# Binding the strands of an archaeal adenosylmethionine decarboxylase

An exposed β-strand poses two chemical problems for a binder. Its backbone offers hydrogen bonds that demand precise alignment, while the side chains around it mix greasy patches with charges that are costly to bury. Here that surface belongs to adenosylmethionine decarboxylase from a TACK-group archaeon, and the sequence shown may be one domain of the enzyme.

Target: MPEAFEFHVIGELRGIDRSLLVDPEFVYNALVRAVTESGLTLFDVYVHRRGNGVLGVAVIGESHVAVHTWPEHNLVTVEVSSCKDPESTWEVFMILRDLFGAESYNALDLRSGIALVERLKGAAGTTS

Starting binder, an 81-residue miniprotein: MTKEERHARLARKAQEQQSNIERFKAMFYGEDVTVKMEQLPSDDDDIAIVRLDGDNGSVYLLELKEHDDPNVLSAYIEKIQ

Co-folded model of the target and the binder:
């Protein structure tokens, strides 16, 4: 199994009350709480109104967390990235799901690393 | 469920996740392009392989696995072109 260097959770939180999605203070506090409760080191949080929604970014010691709210779709898109471990990235996503009160979600539990191409070449070479 | 059926299910889940995959590519590879997906052969019973071809000529490989949570797809990704 290849050694992964970066761990990501990329997903959508759905069925969220629009009042939360237009509230930059809520988004700011949700990011602070999700990062710190997952044991990741928080450096800064930036929130900004964009269109009808809010863009929020947390800078963490290992990479970042980003959310973008879409009030017209009752939706938040979420990206959590860290080189620490996959469990903490997942915990951030799930805490955000809970804080936003999402009715449903989907996500990619995504990894990237140097050796993926080499392992896939090996698998293809043994298909005969 | 057969290997072929498991791999086909994983490929369908990847299609359902296309917006998340494209958003990841835009953020981490700087490529805001639509991708086309092609399932490739895999010898592993539990792992499906999908090739992503971007409109700009970029190529990525995804290795897909089931996740305990049915709303989640486990994947490894690498840009190869």

All structures here are computed rather than measured, and every effect on binding is a prediction drawn from them.

The binder's first helix lies across target residues His8, Ile10, Glu79 and Leu108. Its fourth strand pairs with the target backbone at Ala107, Asp109 and Arg111, and its second and third strands reach target Leu116, Arg119 and Leu120. Each round makes replacements in the best design so far, initially this starting binder.

## The helix end and the paired strand

Round 1 tests Phe28His + Asp43Pro + Ser74Asp, and the predicted effect is inconsequential, so the starting binder stays. Binder Phe28 rests against target His8, His64, Glu79 and Ser81, whereas histidine hydrogen-bonds to the last two. Binder Asp74 gains a salt bridge to target Arg111 but sits near the like charge of Asp109, and the new proline only grazes the target. Gains and losses may cancel.

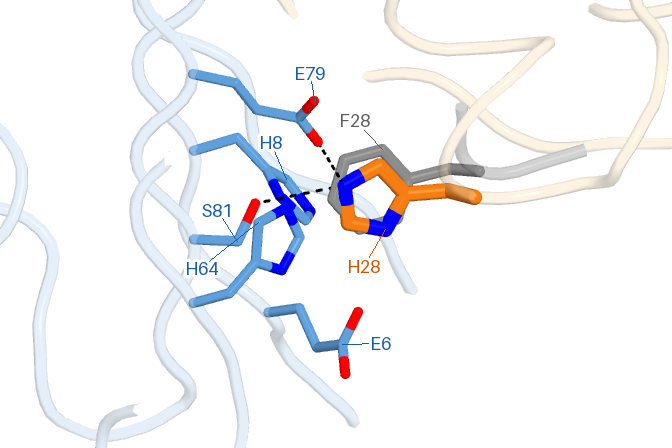
Phe28His beside target His8, His64, Glu79 and Ser81, with the old side chain gray, the new one orange and target residues blue. In every panel, a dashed line is a polar contact in that particular model; some don't hold up in repeat predictions, and the text doesn't count them.

In round 2, Asp69Arg + Ala75Arg is predicted to bind far more weakly than the best design so far and is dropped. No reliable bound arrangement emerges. Binder Asp69 normally hydrogen-bonds to target Tyr105, and Ala75 pairs through its backbone with target Asp109 and Arg111. A long, positive side chain at 75 may crowd that pairing or repel Arg111, though the lost aspartate could also matter.

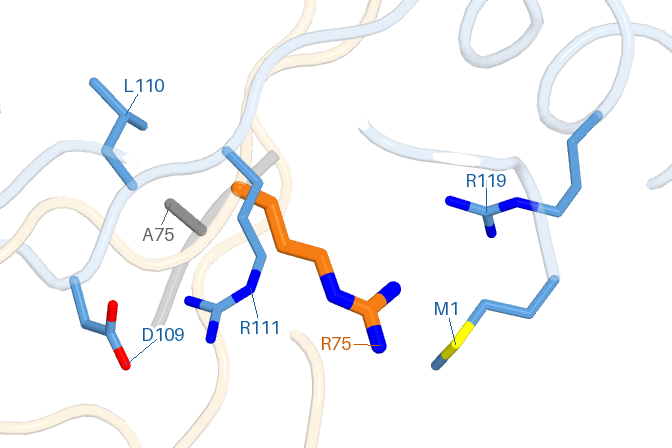
Ala75Arg laid onto the earlier pose, near target Asp109, Leu110 and Arg111.

## Contacts toward the target's C-terminus

With Ile49Glu + Glu63Met in round 3, the modelled complex forms about as readily as before, and the variant is not adopted. Binder position 49 lets go of target Leu120. Position 63 exchanges packing on target Leu116 and a salt bridge to Arg119 for contact with Pro2. These outlying interactions appear to be negotiable.

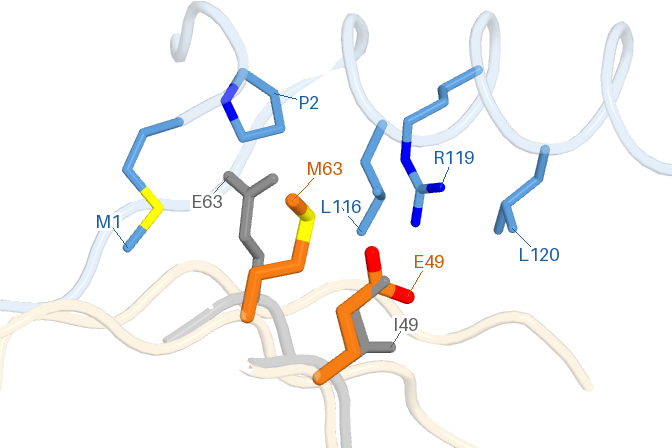
Glu63Met and Ile49Glu with target Pro2, Leu116, Arg119 and Leu120.

Round 4 brings Ile49Leu + Leu73Asp + Glu78Met, which proves strongly detrimental in the prediction and is discarded. Binder Leu49 still touches target Leu120. Binder Asp73 keeps its backbone hydrogen bonds but loses leucine's packing on target Leu108, bringing a charge close to a greasy patch. Methionine at 78 touches target Ile114 and Val117 but cannot replace glutamate's hydrogen bonds to the backbone of Leu116 and Val117. Binder Asn20 also loses its bond to target Asn106. Intact strand pairing alone seems insufficient.

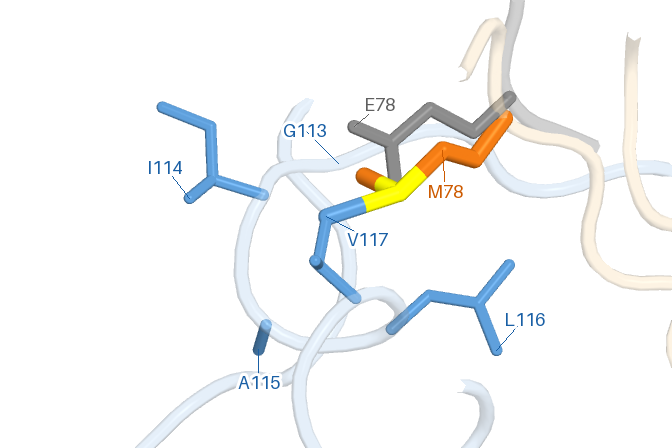
Glu78Met beside target Ile114, Leu116 and Val117.

Round 5 sets Ser19Gly + Ile49Phe against the best design so far, and the two are expected to bind about equally, so nothing changes. Glycine removes binder Ser19's hydrogen bond to target Glu12, while phenylalanine maintains contact with target Leu120. Neither that bond nor extra bulk at 49 appears decisive.

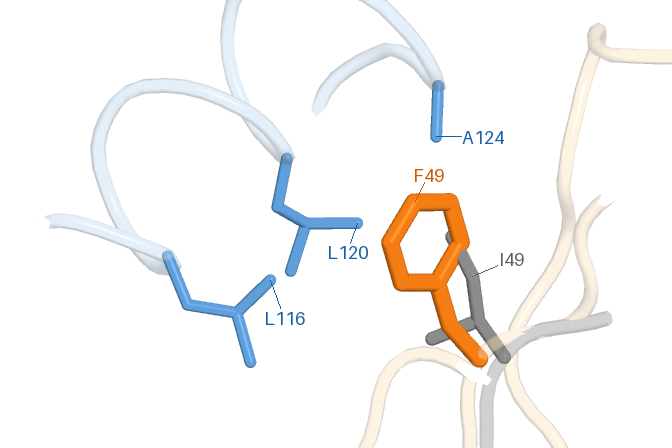
Ile49Phe near target Leu116, Leu120 and Ala124.

The round 6 variant, Glu16Arg + Leu73Phe + Glu78Arg, is predicted to associate much less readily and is set aside. The model cannot place it with confidence. Binder Glu16 only brushes target Asn106, so suspicion falls on the other positions. Phenylalanine may fit poorly against target Leu108, and arginine cannot accept backbone hydrogen bonds as Glu78 does. As in round 4, positions 73 and 78 change together and cannot be judged separately.

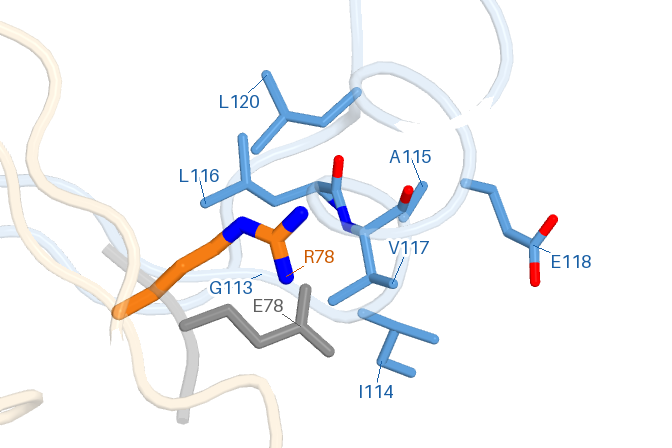
Glu78Arg laid onto the earlier pose, near target Ile114, Leu116 and Val117.

## Along the binder helix

For Asn20Val + Ala75Arg in round 7, the computed verdict is a large loss, and the starting binder remains. Binder Asn20 fits against target Ile10, Gly11 and Leu108 while hydrogen-bonding to Asn106. Valine lacks that polar group and is less comfortable in a helix. However, the variant has no dependable pose and shares Ala75Arg with round 2, so the arginine could account for both results.

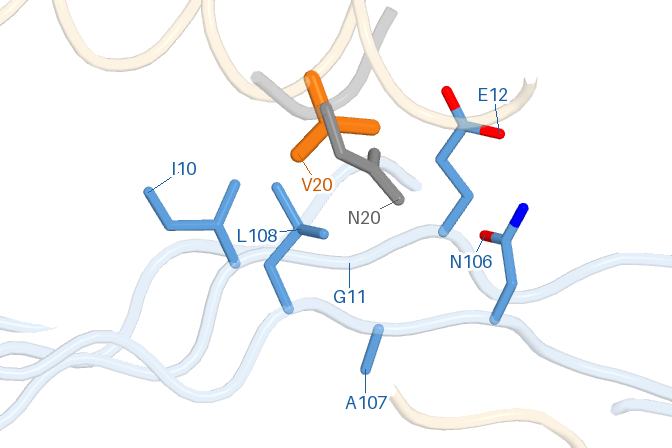
Asn20Val among target Ile10, Gly11, Asn106 and Leu108.

In round 8, Gln17Asn + Phe24Ser + Met27Asn is predicted to bind far more weakly and is abandoned. Its position on the target is unresolved. All three replacements shorten contacting side chains. Binder Gln17 reaches the backbone of target Ala107, Phe24 covers target His8, Ile10 and Leu110, and Met27 lies against target Glu79. Smaller polar residues probably leave this face of the helix underfilled.

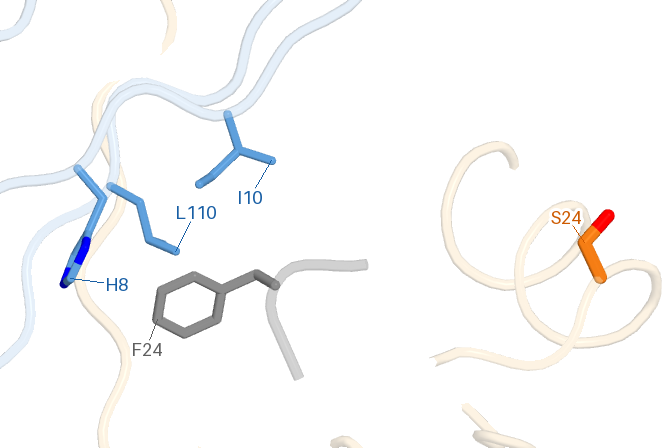
Phe24Ser laid onto the earlier pose, facing target His8, Ile10 and Leu110.

With Arg23Ile + Asp69Glu in round 9, the modelled complex forms less readily, and the pair is not kept. Binder Arg23 donates a hydrogen bond to the backbone of target Gly11 and forms a salt bridge with Glu12. Isoleucine offers only packing, on target Ile10 and Thr77. Meanwhile, the longer glutamate at 69 loses the hydrogen bond to target Tyr105. Either polar loss could explain the decline.

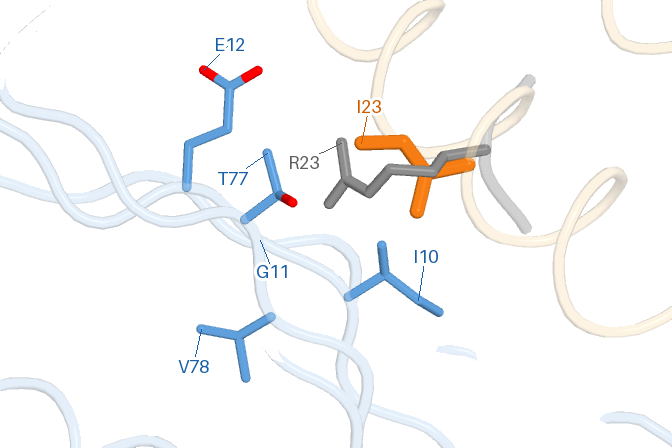
Arg23Ile with target Ile10, Gly11, Glu12 and Thr77.

Round 10 tests Phe28Lys + Asp53Asn, which is predicted to be beneficial and becomes the best design so far. Binder position 28 gives up its aromatic packing for a salt bridge with target Glu6. A flexible, positive side chain plausibly suits this polar, acidic corner, where histidine, in a different combination, brought no net gain. Binder position 53 has no stable target contact, but removing its negative charge may contribute.

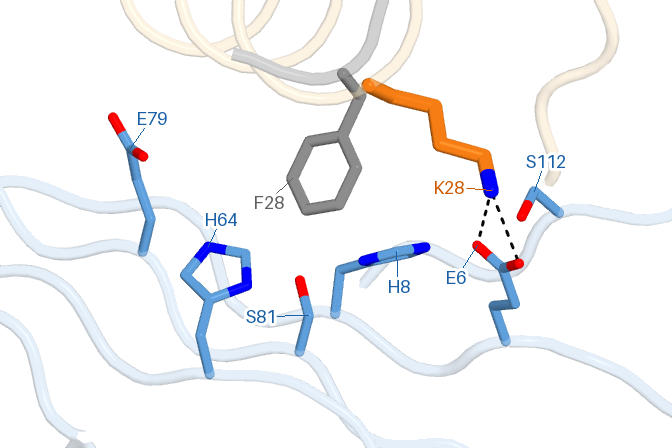
Phe28Lys near target Glu6, His8, His64, Glu79 and Ser81.

## The binder's outer strands and loop

Compared with this new design, round 11's Met37Val + Ile49Val is expected to bind more weakly and is rejected. Binder position 37 makes no lasting target contact, and the shorter valine at 49 no longer reaches target Leu120. Round 3 loses that same contact without evident cost, so the contacts do not explain this result well.

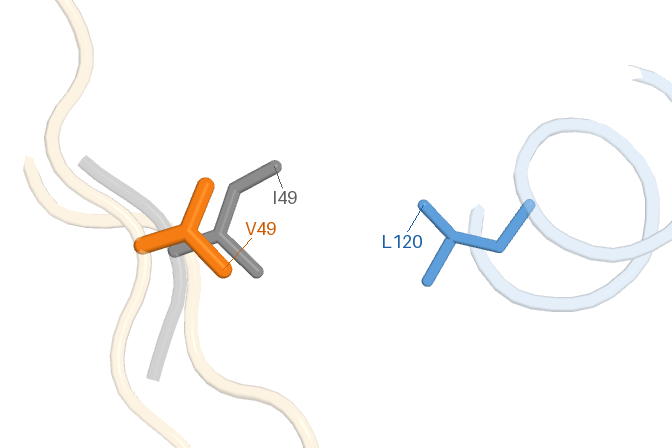
Ile49Val opposite target Leu120.

The round 12 variant, Lys25Pro + Ile49Lys + Asn71Asp, is predicted to associate more readily, and all three replacements are carried forward. Binder Asp71 preserves asparagine's packing on target Tyr105 and backbone bond to Ala107. Neither Pro25 nor Lys49 holds a steady target contact, and the binder releases target Leu116, Arg119 and Leu120 at positions 49, 61 and 63.

The helix, however, gains packing: binder Arg23 on target Ile10, Phe24 on Ser112, and Met27 on His8. Proline usually disturbs a helix and might reseat this one, but no variant isolates its effect.

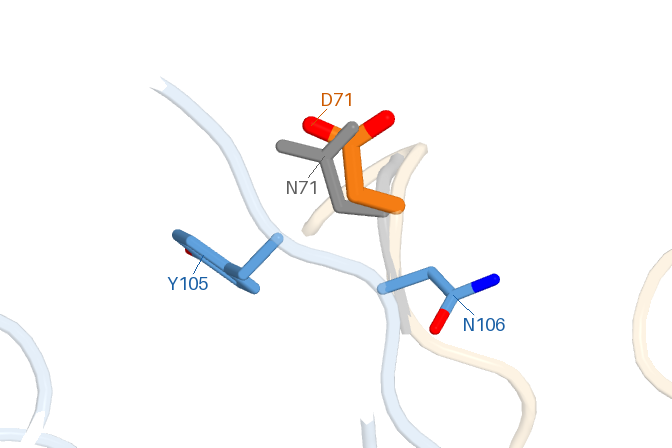
Asn71Asp beside target Tyr105 and Asn106.

## Where helix and strand meet the target

For Lys28Leu + Leu73Trp + Tyr76His in round 13, the computed verdict is strongly detrimental, so the round 12 design stands. No convincing complex is found. Leucine cannot form the salt bridge to target Glu6, and tryptophan may be too large beside target Leu108. Histidine offers less surface than binder Tyr76, which by now touches target Pro2, Ala4, Arg111 and Ser112.

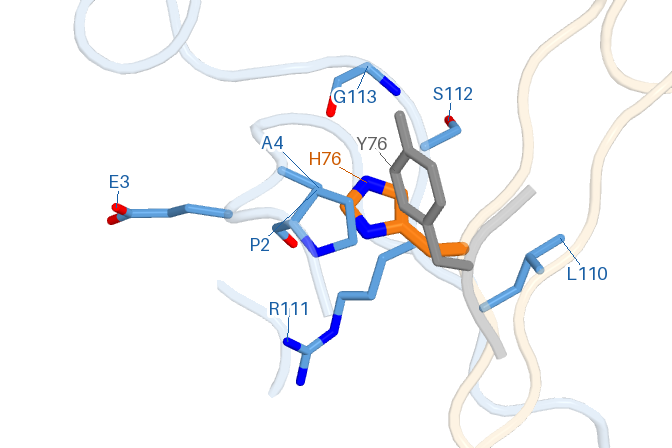
Tyr76His laid onto the earlier pose, near target Pro2, Ala4, Arg111 and Ser112.

In round 14, Arg23Phe + Ile47Met + Ser74Asn is predicted to bind more weakly than the best design so far and is not retained. Binder Arg23 now hydrogen-bonds to the backbone of target Gly11 and Val78 and pairs with the charge of Glu79. Phenylalanine merely rests on target Ile10 and Glu79. Binder position 47 also loses target Met1, while 74 remains marginal. Together with round 9, this suggests that nonpolar packing cannot replace arginine's polar contacts.

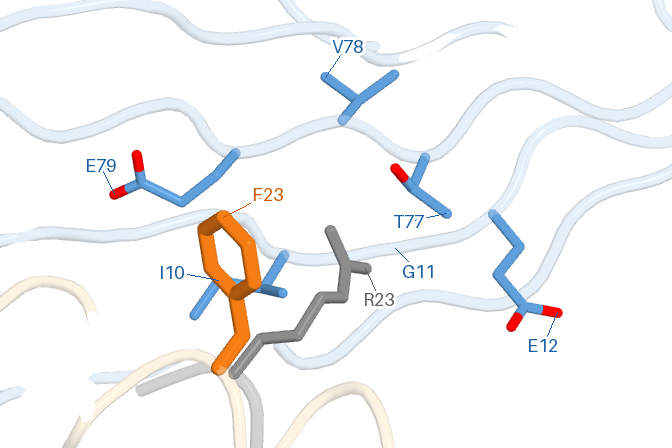
Arg23Phe with target Ile10, Gly11, Val78 and Glu79.

With Asn20Leu + Ala75Trp + Tyr76Leu in round 15, the modelled complex forms far less readily, and the variant is discarded. With no trustworthy pose, the cause is uncertain. Leucine at 20 forfeits the hydrogen bond to target Asn106, tryptophan may obstruct pairing with target Asp109 and Arg111, and leucine at 76 removes a broad aromatic contact.

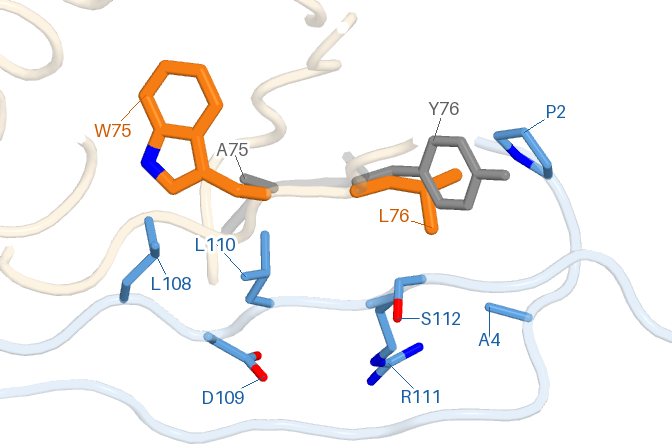
Tyr76Leu and Ala75Trp laid onto the earlier pose, near target Pro2, Ala4, Asp109 and Arg111.

Round 16 tests Asn20Arg + Val72Tyr, which is predicted to be highly detrimental and is dropped. Again the binder finds no well-defined position. Arginine may overfill Asn20's site between target Ile10, Gly11 and Leu108, and tyrosine may collide with target Trp90, against which binder Val72 fits.

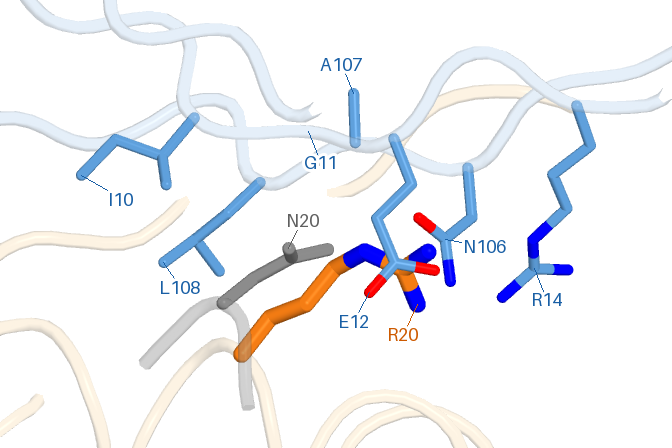
Asn20Arg laid onto the earlier pose, among target Ile10, Gly11, Asn106 and Leu108.

## The complete interface

The best design overall comes from round 12 and carries Lys25Pro + Phe28Lys + Ile49Lys + Asp53Asn + Asn71Asp. Its interface is modelled with confidence, and it is predicted to bind far better than the starting binder.

Final binder: MTKEERHARLARKAQEQQSNIERFPAMKYGEDVTVKMEQLPSDDDDIAKVRLNGDNGSVYLLELKEHDDPDVLSAYIEKIQ

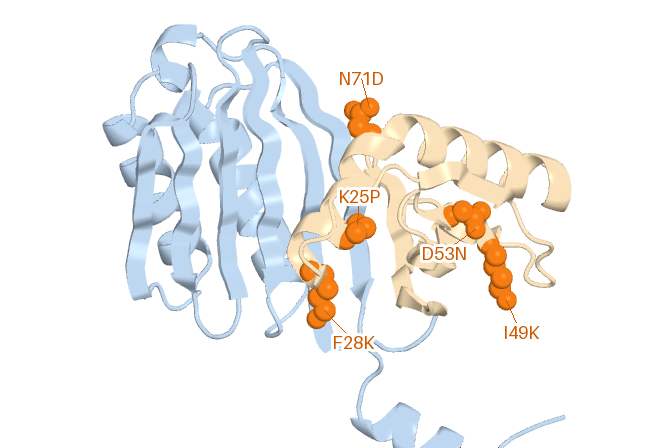
The final complex, with the target pale blue, the binder pale orange and side chains that differ from the start shown as orange spheres.

Because replacements always come in groups, each positional preference is an inference. The predictions favor a binder strand paired with target Ala107, Asp109 and Arg111. It carries compact valine at 72 against target Trp90, leucine at 73 against Leu108, small alanine at 75, and a broad aromatic at 76 by Pro2 and Ala4. Just before it, binder Asp69 hydrogen-bonds to target Tyr105.

On the helix, they favor Gln17 reaching the backbone of target Ala107, a small hydrogen-bonding residue at 20 for Asn106, and substantial nonpolar side chains at 24 and 27 over His8. Positive charges suit the target's acidic residues, with binder Arg23 at Glu79 and Lys28 at Glu6. Contact with target Leu120 appears dispensable.

The predictions weigh against bulk at binder positions 20, 72 and 75, charged or aromatic residues at 73, nonpolar residues at 23, and shrinking the side chains on the helix's contact face.